Scientist: The target is an FG-GAP repeat domain-containing protein from the Terrabacteria group, possibly just one domain of it: PYYGTRGTYFADVTGDRRADAIVVNEEGVTVRRSMGDRFTPNETWTTNPYYGTRGTYFADVTGDGRADAIVVNDDRVTVRRSTGTGFAPNETWTTNPYYGTRGTYFADATGDGRADAIVVNDDRVTLRRSHVADRGGRSRQGLG

The starting minibinder is: GPKNPVEFVFKDENGRSSSRVYDISPEVEEVTVPKERKAPKIRVRIERVGDYLRITIKYEDPQ

Computed backbone of the complex, before any changes:
């Protein structure tokens, strides 16, 4: 039987609006594409381990219609963007702990096509917006 | 009115609920909402309701 030692996930990583099978193992991440009536043979999408001590997630945090790989560790969150045929090099999106003791979730809260982080702790729920880094996207002076 | 409403719903084990709605405007980086109860077991549901997101925290009885 085929399954991931670190987890098996289903999300549209190819951008065709069908969930693909994603297997996370100690050695790397593989994908089987959905064809609507079958899954294709394994494709290697990373050749290095890519999973988090606090969780591994797949959601479209870039707004391009393809689920990205999101790794949450004790001290940071990293993202590998889907290119539709693989995961791009790792990016650090936070350098501080960012997870919920009761759960971490991703959903598009603002309708902008990018999944936002929803962090549930013992005494509070925090929603934090995802941002794709760009040359002037977040500065008030940089928006003009 | 709010342009990007997000509703936080807190439901107890008897089905009673309370909610708060926040406007997540473009310049807001994050919003933190206190939970009414530090329950040991919860279920979280996230759903799109028309133009807004609803985040439901349901407190569950211990198993």
């Amino acid at each position: 039987p085929y399954y991931g030692t670190r987890g098996t996930y289903f999300a549209d990583v190819t951008g065709d609006r069908r969930a693909d099978a994603i297997v996370v193992n100690e050695e790397g991440v593989t994908v089987r594409r959905s064809m609507g009536d079958r899954f294709t043979p394994n494709e290697t999408w990373t050749t290095n381990p890519y999973y988090g001590t606090r969780g591994t997630y797949f959601a479209d945090v870039t707004g391009d219609g393809r689920a990205d790989a999101i790794v949450v560790n004790d001290d940071r969150v990293t993202v590998r963007r889907s290119t539709g045929t693989g995961f791009a090099p790792n990016e650090t999106w936070t350098t501080n702990p960012y997870y919920g003791t009761r759960g971490t979730y991703f959903a598009d809260a603002t309708g902008d096509g990018r999944a936002d982080a929803i962090v549930v702790n013992d005494d509070r729920v925090t929603l934090r917006r995802s941002h794709v880094a760009d040359r002037g996207g977040r500065s008030r002076q940089g928006l003009g | 009115g709010p342009k990007n409403p997000v509703e936080f719903v807190f439901k107890d084990e008897n089905g009673r609920s309370s909610s708060r709605v926040y406007d997540i405007s473009p310049e807001v980086e994050e919003v933190t909402v206190p939970k009414e109860r530090k329950a040991p077991k919860i279920r979280v549901r996230i759903e799109r309701v028309g133009d807004y997101l609803r985040i439901t925290i349901k407190y569950e009885d211990p198993q």

Colleague: The structures and binding effects here are all computed predictions, and none is a measurement.

Scientist: How does serine in place of the binder's Glu27 change predicted binding?

Colleague: It leaves predicted binding about as it is. Either residue only grazes the target's Arg129 from this loop, so there is probably little to lose. We keep the starting design as the baseline.

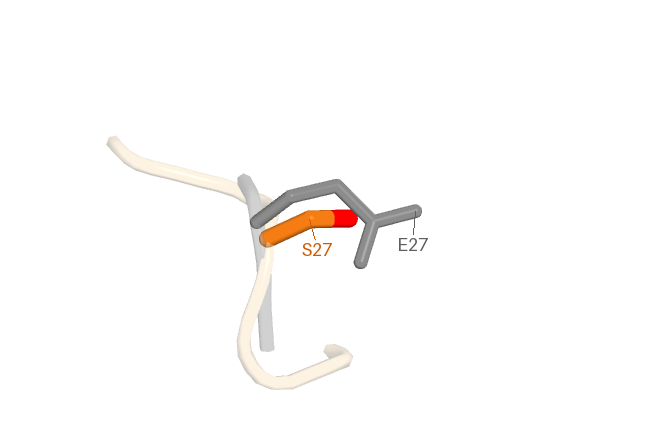
Serine in place of Glu27, with no target residue near enough to draw; close-ups show old side chains gray, new ones orange and target residues blue. Only one of the repeated predictions is pictured each time, with dashes for its possible hydrogen bonds; the discussion ignores those that don't recur across predictions.

Scientist: How does asparagine in place of Lys41 compare with the baseline?

Colleague: It probably matches it. The lysine, on a binder strand, just brushes the target's Arg102, and asparagine has no lasting contact. The baseline stays.

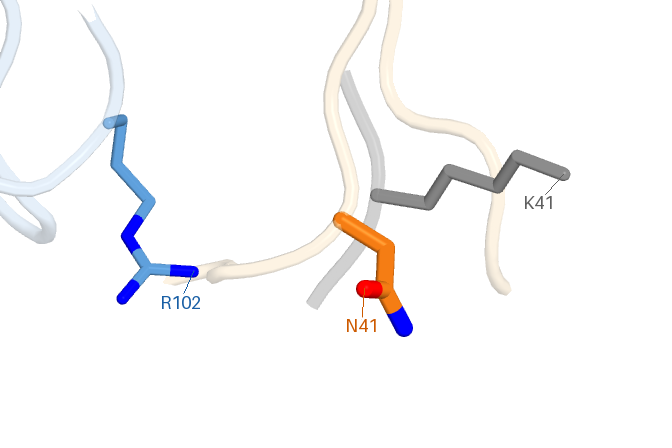
Asparagine in place of Lys41, with the target's Arg102.

Scientist: With leucine in place of Val31, would predicted binding get stronger?

Colleague: No, it is expected to stay about the same. This binder strand pairs with a target strand, and both residues make backbone hydrogen bonds with the target's Leu127. That pairing survives the larger side chain, but we keep valine.

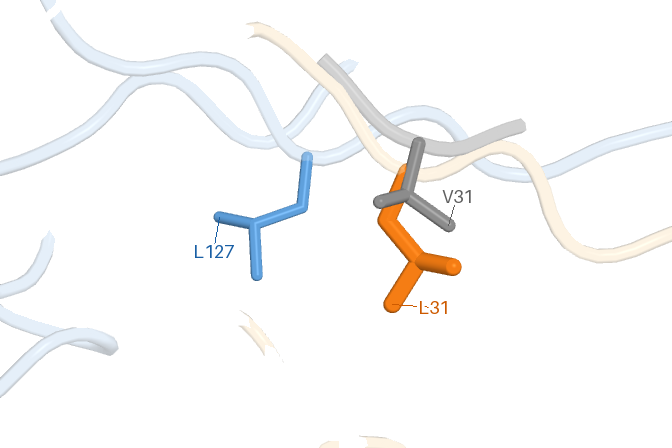
Leucine in place of Val31, with the target's Leu127.

Scientist: Do lysine in place of Phe10 and tryptophan in place of Ile55 bring a predicted gain in affinity?

Colleague: No, predicted affinity falls sharply, and the binder has no reliable placement. Phe10 grazes the target's Val125, and Ile55 rests against its Ile118. A charge near that hydrophobic surface or an oversized ring could be responsible. Neither change is kept.

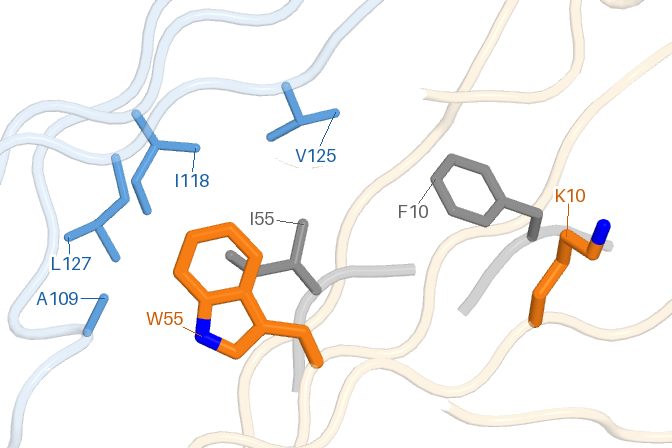
Lysine in place of Phe10 and tryptophan in place of Ile55, with the target's Ala109, Ile118, Val125 and Leu127.

Scientist: Could methionine in place of Val33 and leucine in place of Ile46 cost some predicted grip?

Colleague: Yes, the modelled grip loosens. Leu46 still meets the target's Tyr105 and Ile118, but the paired strand slips by two residues. Position 33 now bonds to the target's Asp123 instead of Val125, and binder Val31 takes over Val125. Methionine may be too long for the original alignment, though the changes aren't separated. Both are dropped.

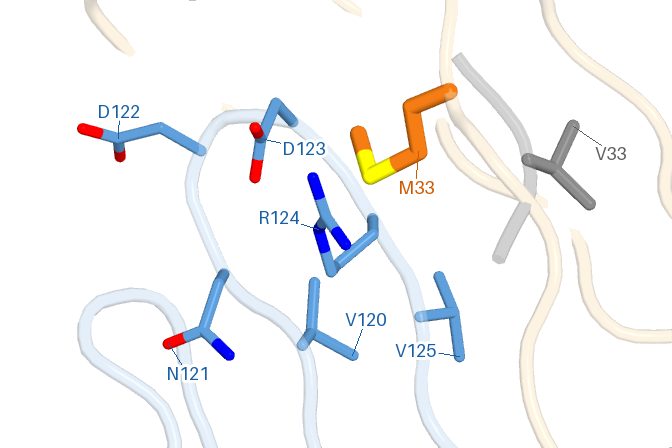
Methionine in place of Val33, with the old binder laid onto the new pose and target residues Val120 through Val125.

Scientist: What does the next round, aspartate in place of Glu29, do to predicted binding?

Colleague: It makes little predicted difference. The shorter side chain gives up the hydrogen bond and packing with the target's His131, while the backbone still pairs with the target's Arg129. That suggests the backbone matters more in this loop position. Glutamate stays.

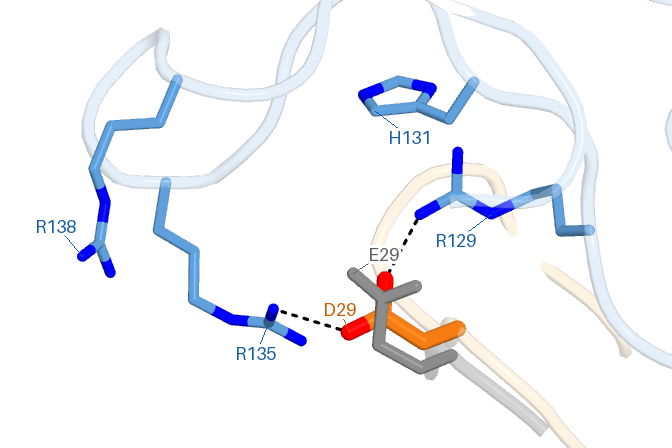
Aspartate in place of Glu29, with the target's Arg129, His131, Arg135 and Arg138.

Scientist: How does alanine in place of Ile55 measure up to the baseline?

Colleague: It probably underperforms it, and its position on the target becomes uncertain. Isoleucine reaches from a binder strand to the target's Ile118, and a lone methyl group presumably leaves a gap there. We keep isoleucine.

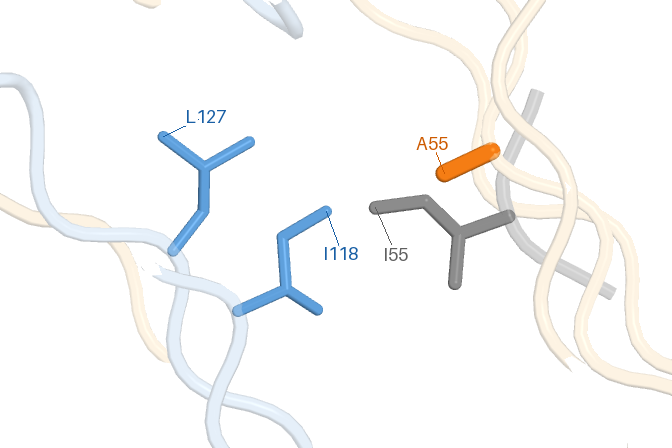
Alanine in place of Ile55, with the target's Ile118 and Leu127.

Scientist: If the binder carried isoleucine in place of Lys38, would it be predicted to bind more strongly?

Colleague: No, about equally in the prediction. Both loop residues lie against the target's Asp123, so the positive charge seems dispensable even beside an acid. The baseline stands.

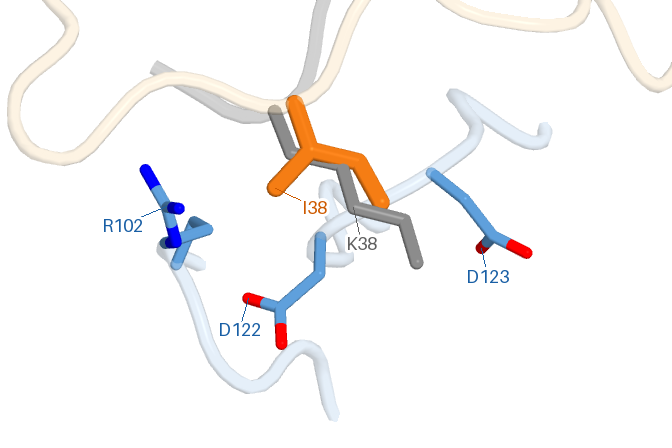
Isoleucine in place of Lys38, with the target's Arg102, Asp122 and Asp123.

Scientist: Is proline in place of Phe8 a predicted gain in affinity?

Colleague: No, it greatly reduces predicted affinity, leaving no dependable pose. Phe8 sits in the binder's first strand and covers the target's Val125. Proline removes the aromatic ring and the backbone NH that strand pairing uses, so both interface and fold may suffer. It is discarded.

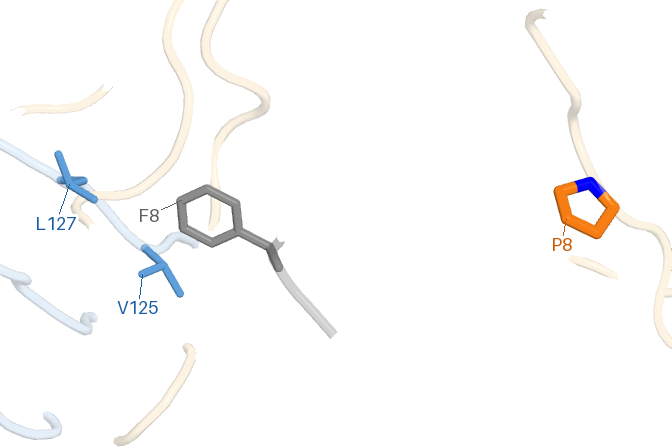
Proline in place of Phe8, with the variant laid onto the earlier pose and the target's Val125 and Leu127.

Scientist: Could tyrosine in place of Leu53 loosen the predicted grip?

Colleague: No, the modelled grip tightens. Leucine touches the target's Ala107 and Ala109, whereas tyrosine extends from its strand along the target loop from Asp108 to Gly111. A flat ring plausibly suits these mostly small residues, which leave their backbone accessible. Binder Phe8 also gains contact with the target's Leu127. This becomes the baseline.

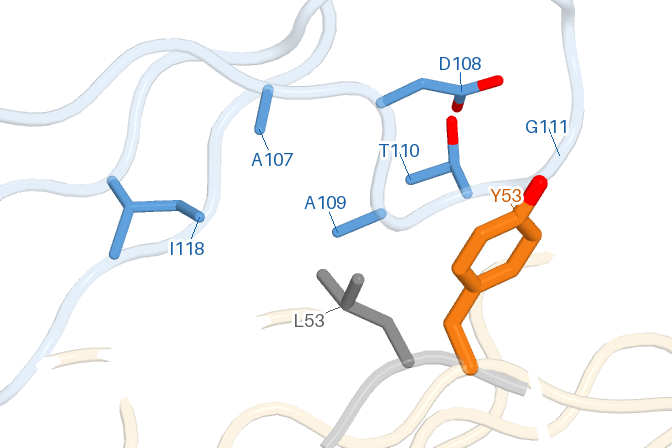
Tyrosine in place of Leu53, with target residues Ala107 through Gly111 and Ile118.

Scientist: How do asparagine in place of Glu30 and isoleucine in place of Tyr53 change predicted binding?

Colleague: They badly erode predicted binding. Glu30's salt bridge with the target's Arg128 is gone, and asparagine hydrogen-bonds to the target's Thr126 instead. Isoleucine retains only Ala109 of the target loop, and the paired strand slips. Either loss could contribute, and we keep neither change.

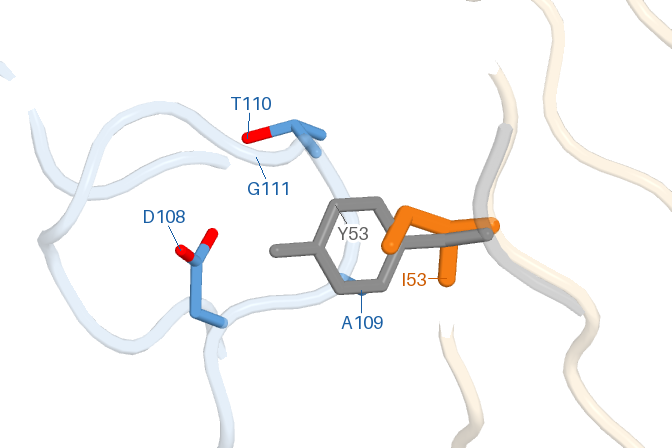
Isoleucine in place of Tyr53, with target residues Asp108 through Gly111.

Scientist: How do glutamine in place of Glu29 and lysine in place of Ile46 compare with the baseline?

Colleague: They probably fall far below it. Glutamine preserves the backbone pairing with the target's Arg129. Lysine bonds to the backbone of the target's Asp108 but loses isoleucine's contacts with Ala109 and Ile118. A charge on this hydrophobic patch is the likelier culprit, though it isn't tested alone. Both are dropped.

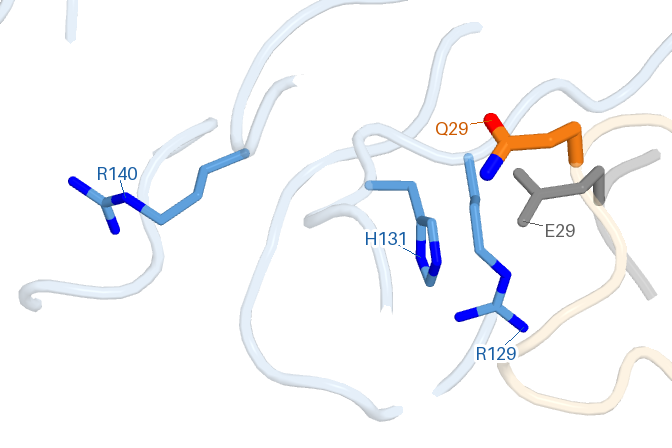
Glutamine in place of Glu29, with the target's Arg129, His131 and Arg140.

Scientist: With asparagine in place of Val31 and tyrosine in place of Ile55, would predicted binding strengthen?

Colleague: No, it is expected to weaken greatly, with no convincing placement. In the baseline, Val31 lies against the target's Leu127, and Ile55 against its Ala109 and Ile118. A polar amide and a bulky ring may each fit poorly among those nonpolar side chains. The baseline stays.

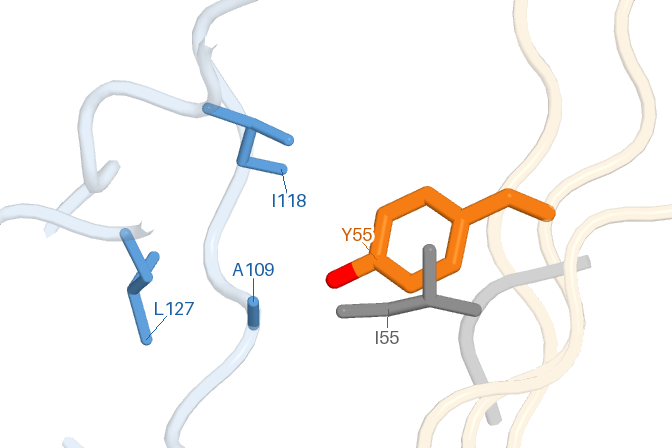
Tyrosine in place of Ile55, with the target's Ala109, Ile118 and Leu127.

Scientist: Do aspartate in place of Val33 and serine in place of Pro40 raise predicted affinity?

Colleague: No, predicted affinity drops steeply, and the pose is unreliable. Val33 pairs with the target's Val125, while Pro40 only skims its Arg102. Aspartate favors strands poorly and would put charge beside a hydrophobic residue, though losing proline's rigidity could also matter. Neither is kept.

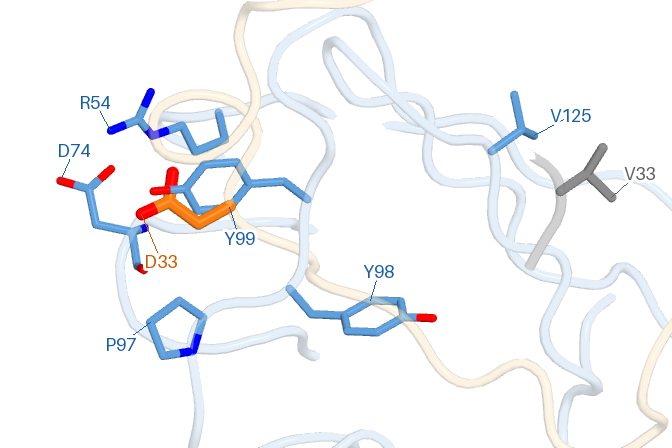
Aspartate in place of Val33, with the variant laid onto the earlier pose and the target's Arg54, Asp74, Pro97, Tyr98, Tyr99 and Val125.

Scientist: Could glutamate in place of both Ser25 and Lys35 cost some predicted grip?

Colleague: Yes, the modelled grip loosens. Ser25 bonds through its backbone to the target's Arg129, and Lys35 touches the target from Asn121 to Val125. Neither glutamate holds a lasting contact, and the strand slips. The target's Asp122 and Asp123 may repel Glu35. We keep the baseline.

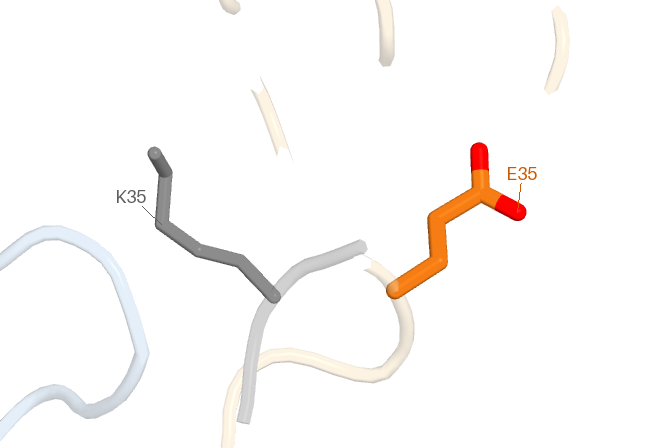
Glutamate in place of Lys35, with the old binder laid onto the new pose and no target residue near enough to draw.

Scientist: What does phenylalanine in place of Lys3 do to predicted binding?

Colleague: It boosts predicted binding. Neither residue, in the binder's opening loop, touches the target consistently, so the contacts don't explain the gain. Phe3 joins Tyr53 in the baseline.

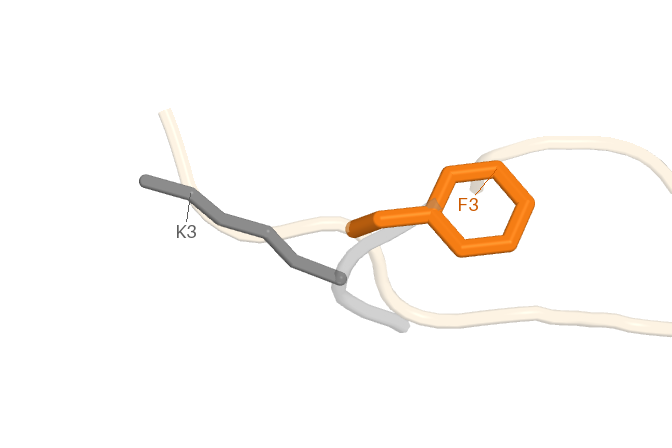
Phenylalanine in place of Lys3, with no target residue near enough to draw.

Scientist: How do alanine in place of Val33 and leucine in place of Lys35 compare with the baseline?

Colleague: They probably outperform it. Alanine keeps the backbone pairing with the target's Val125. Leucine gives up lysine's hydrogen bonds to the target's Asn121 and Asp122, but still pairs with Asp123 and lies against Arg124 and Val125. Binder Val31 and Ile55 also gain contact with the target's Leu127. The nonpolar surfaces may fit together better, though neither change can be credited alone. Both enter the baseline.

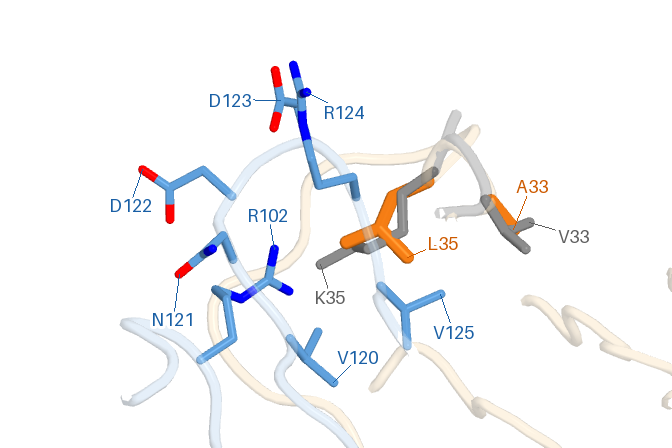
Alanine in place of Val33 and leucine in place of Lys35, with the target's Arg102 and Val120 through Val125.

Scientist: With proline in place of Glu29, would predicted binding get stronger?

Colleague: No, it is expected to stay about the same. Proline still pairs with the backbone of the target's Arg129, presumably through its carbonyl, and touches the target's Gly144. Binder Ser25 and Val28 lose their bonds to Arg129. The change isn't carried forward.

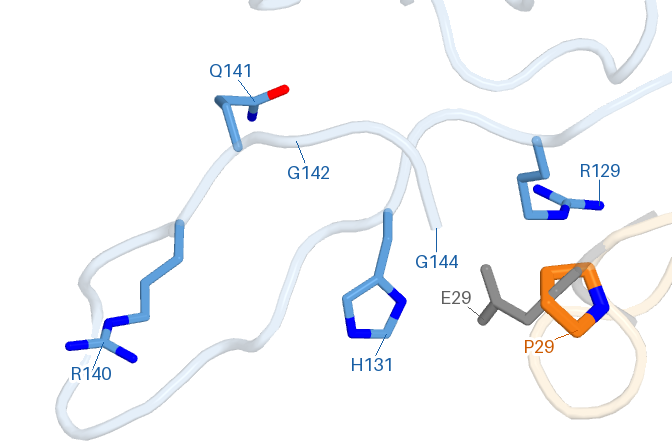
Proline in place of Glu29, with the target's Arg129, His131, Arg140, Gln141, Gly142 and Gly144.

Scientist: Which design is best overall?

Colleague: The one with Phe3, Ala33, Leu35 and Tyr53, which is predicted to bind far better than the start, with a confidently modelled interface: GPFNPVEFVFKDENGRSSSRVYDISPEVEEVTAPLERKAPKIRVRIERVGDYYRITIKYEDPQ

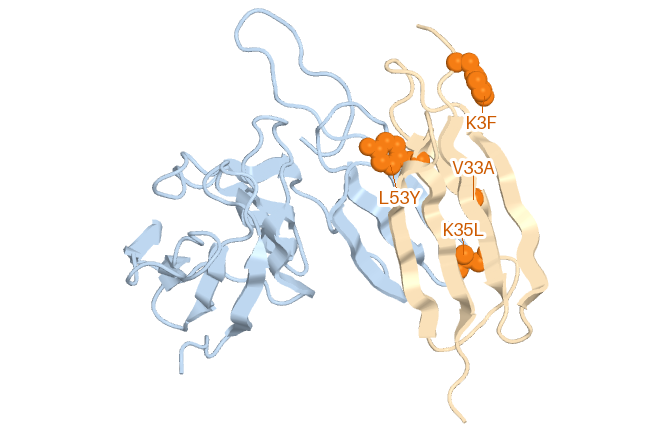
The final complex, with the target pale blue, the binder pale orange and side chains that differ from the start as orange spheres.

Scientist: So what does this target want from a binder?

Colleague: The predictions favor backbone pairing of binder positions 29, 31, 33 and 35 with the target's Arg129, Leu127, Val125 and Asp123. Position 29 tolerates varied side chains, and 31 takes valine or leucine. The best design combines a small residue at 33 with leucine at 35, and retains Glu30 opposite the target's Arg128.

They also favor hydrophobic cover beside that strand: binder Phe8 over the target's Val125, and isoleucines at 46 and 55 against its Ile118. Tyrosine at 53 suits the target loop around Ala109. Phe3 is favored for unclear reasons, while positions 27, 38 and 41 tolerate the changes tried.

The predictions argue against proline at 8 and alanine at 55. With less certainty, since those changes come in pairs, they discourage large rings at 55, charges at 10, 33 or 46, asparagine at 31, an acid at 35 and anything that shifts the paired strand out of alignment.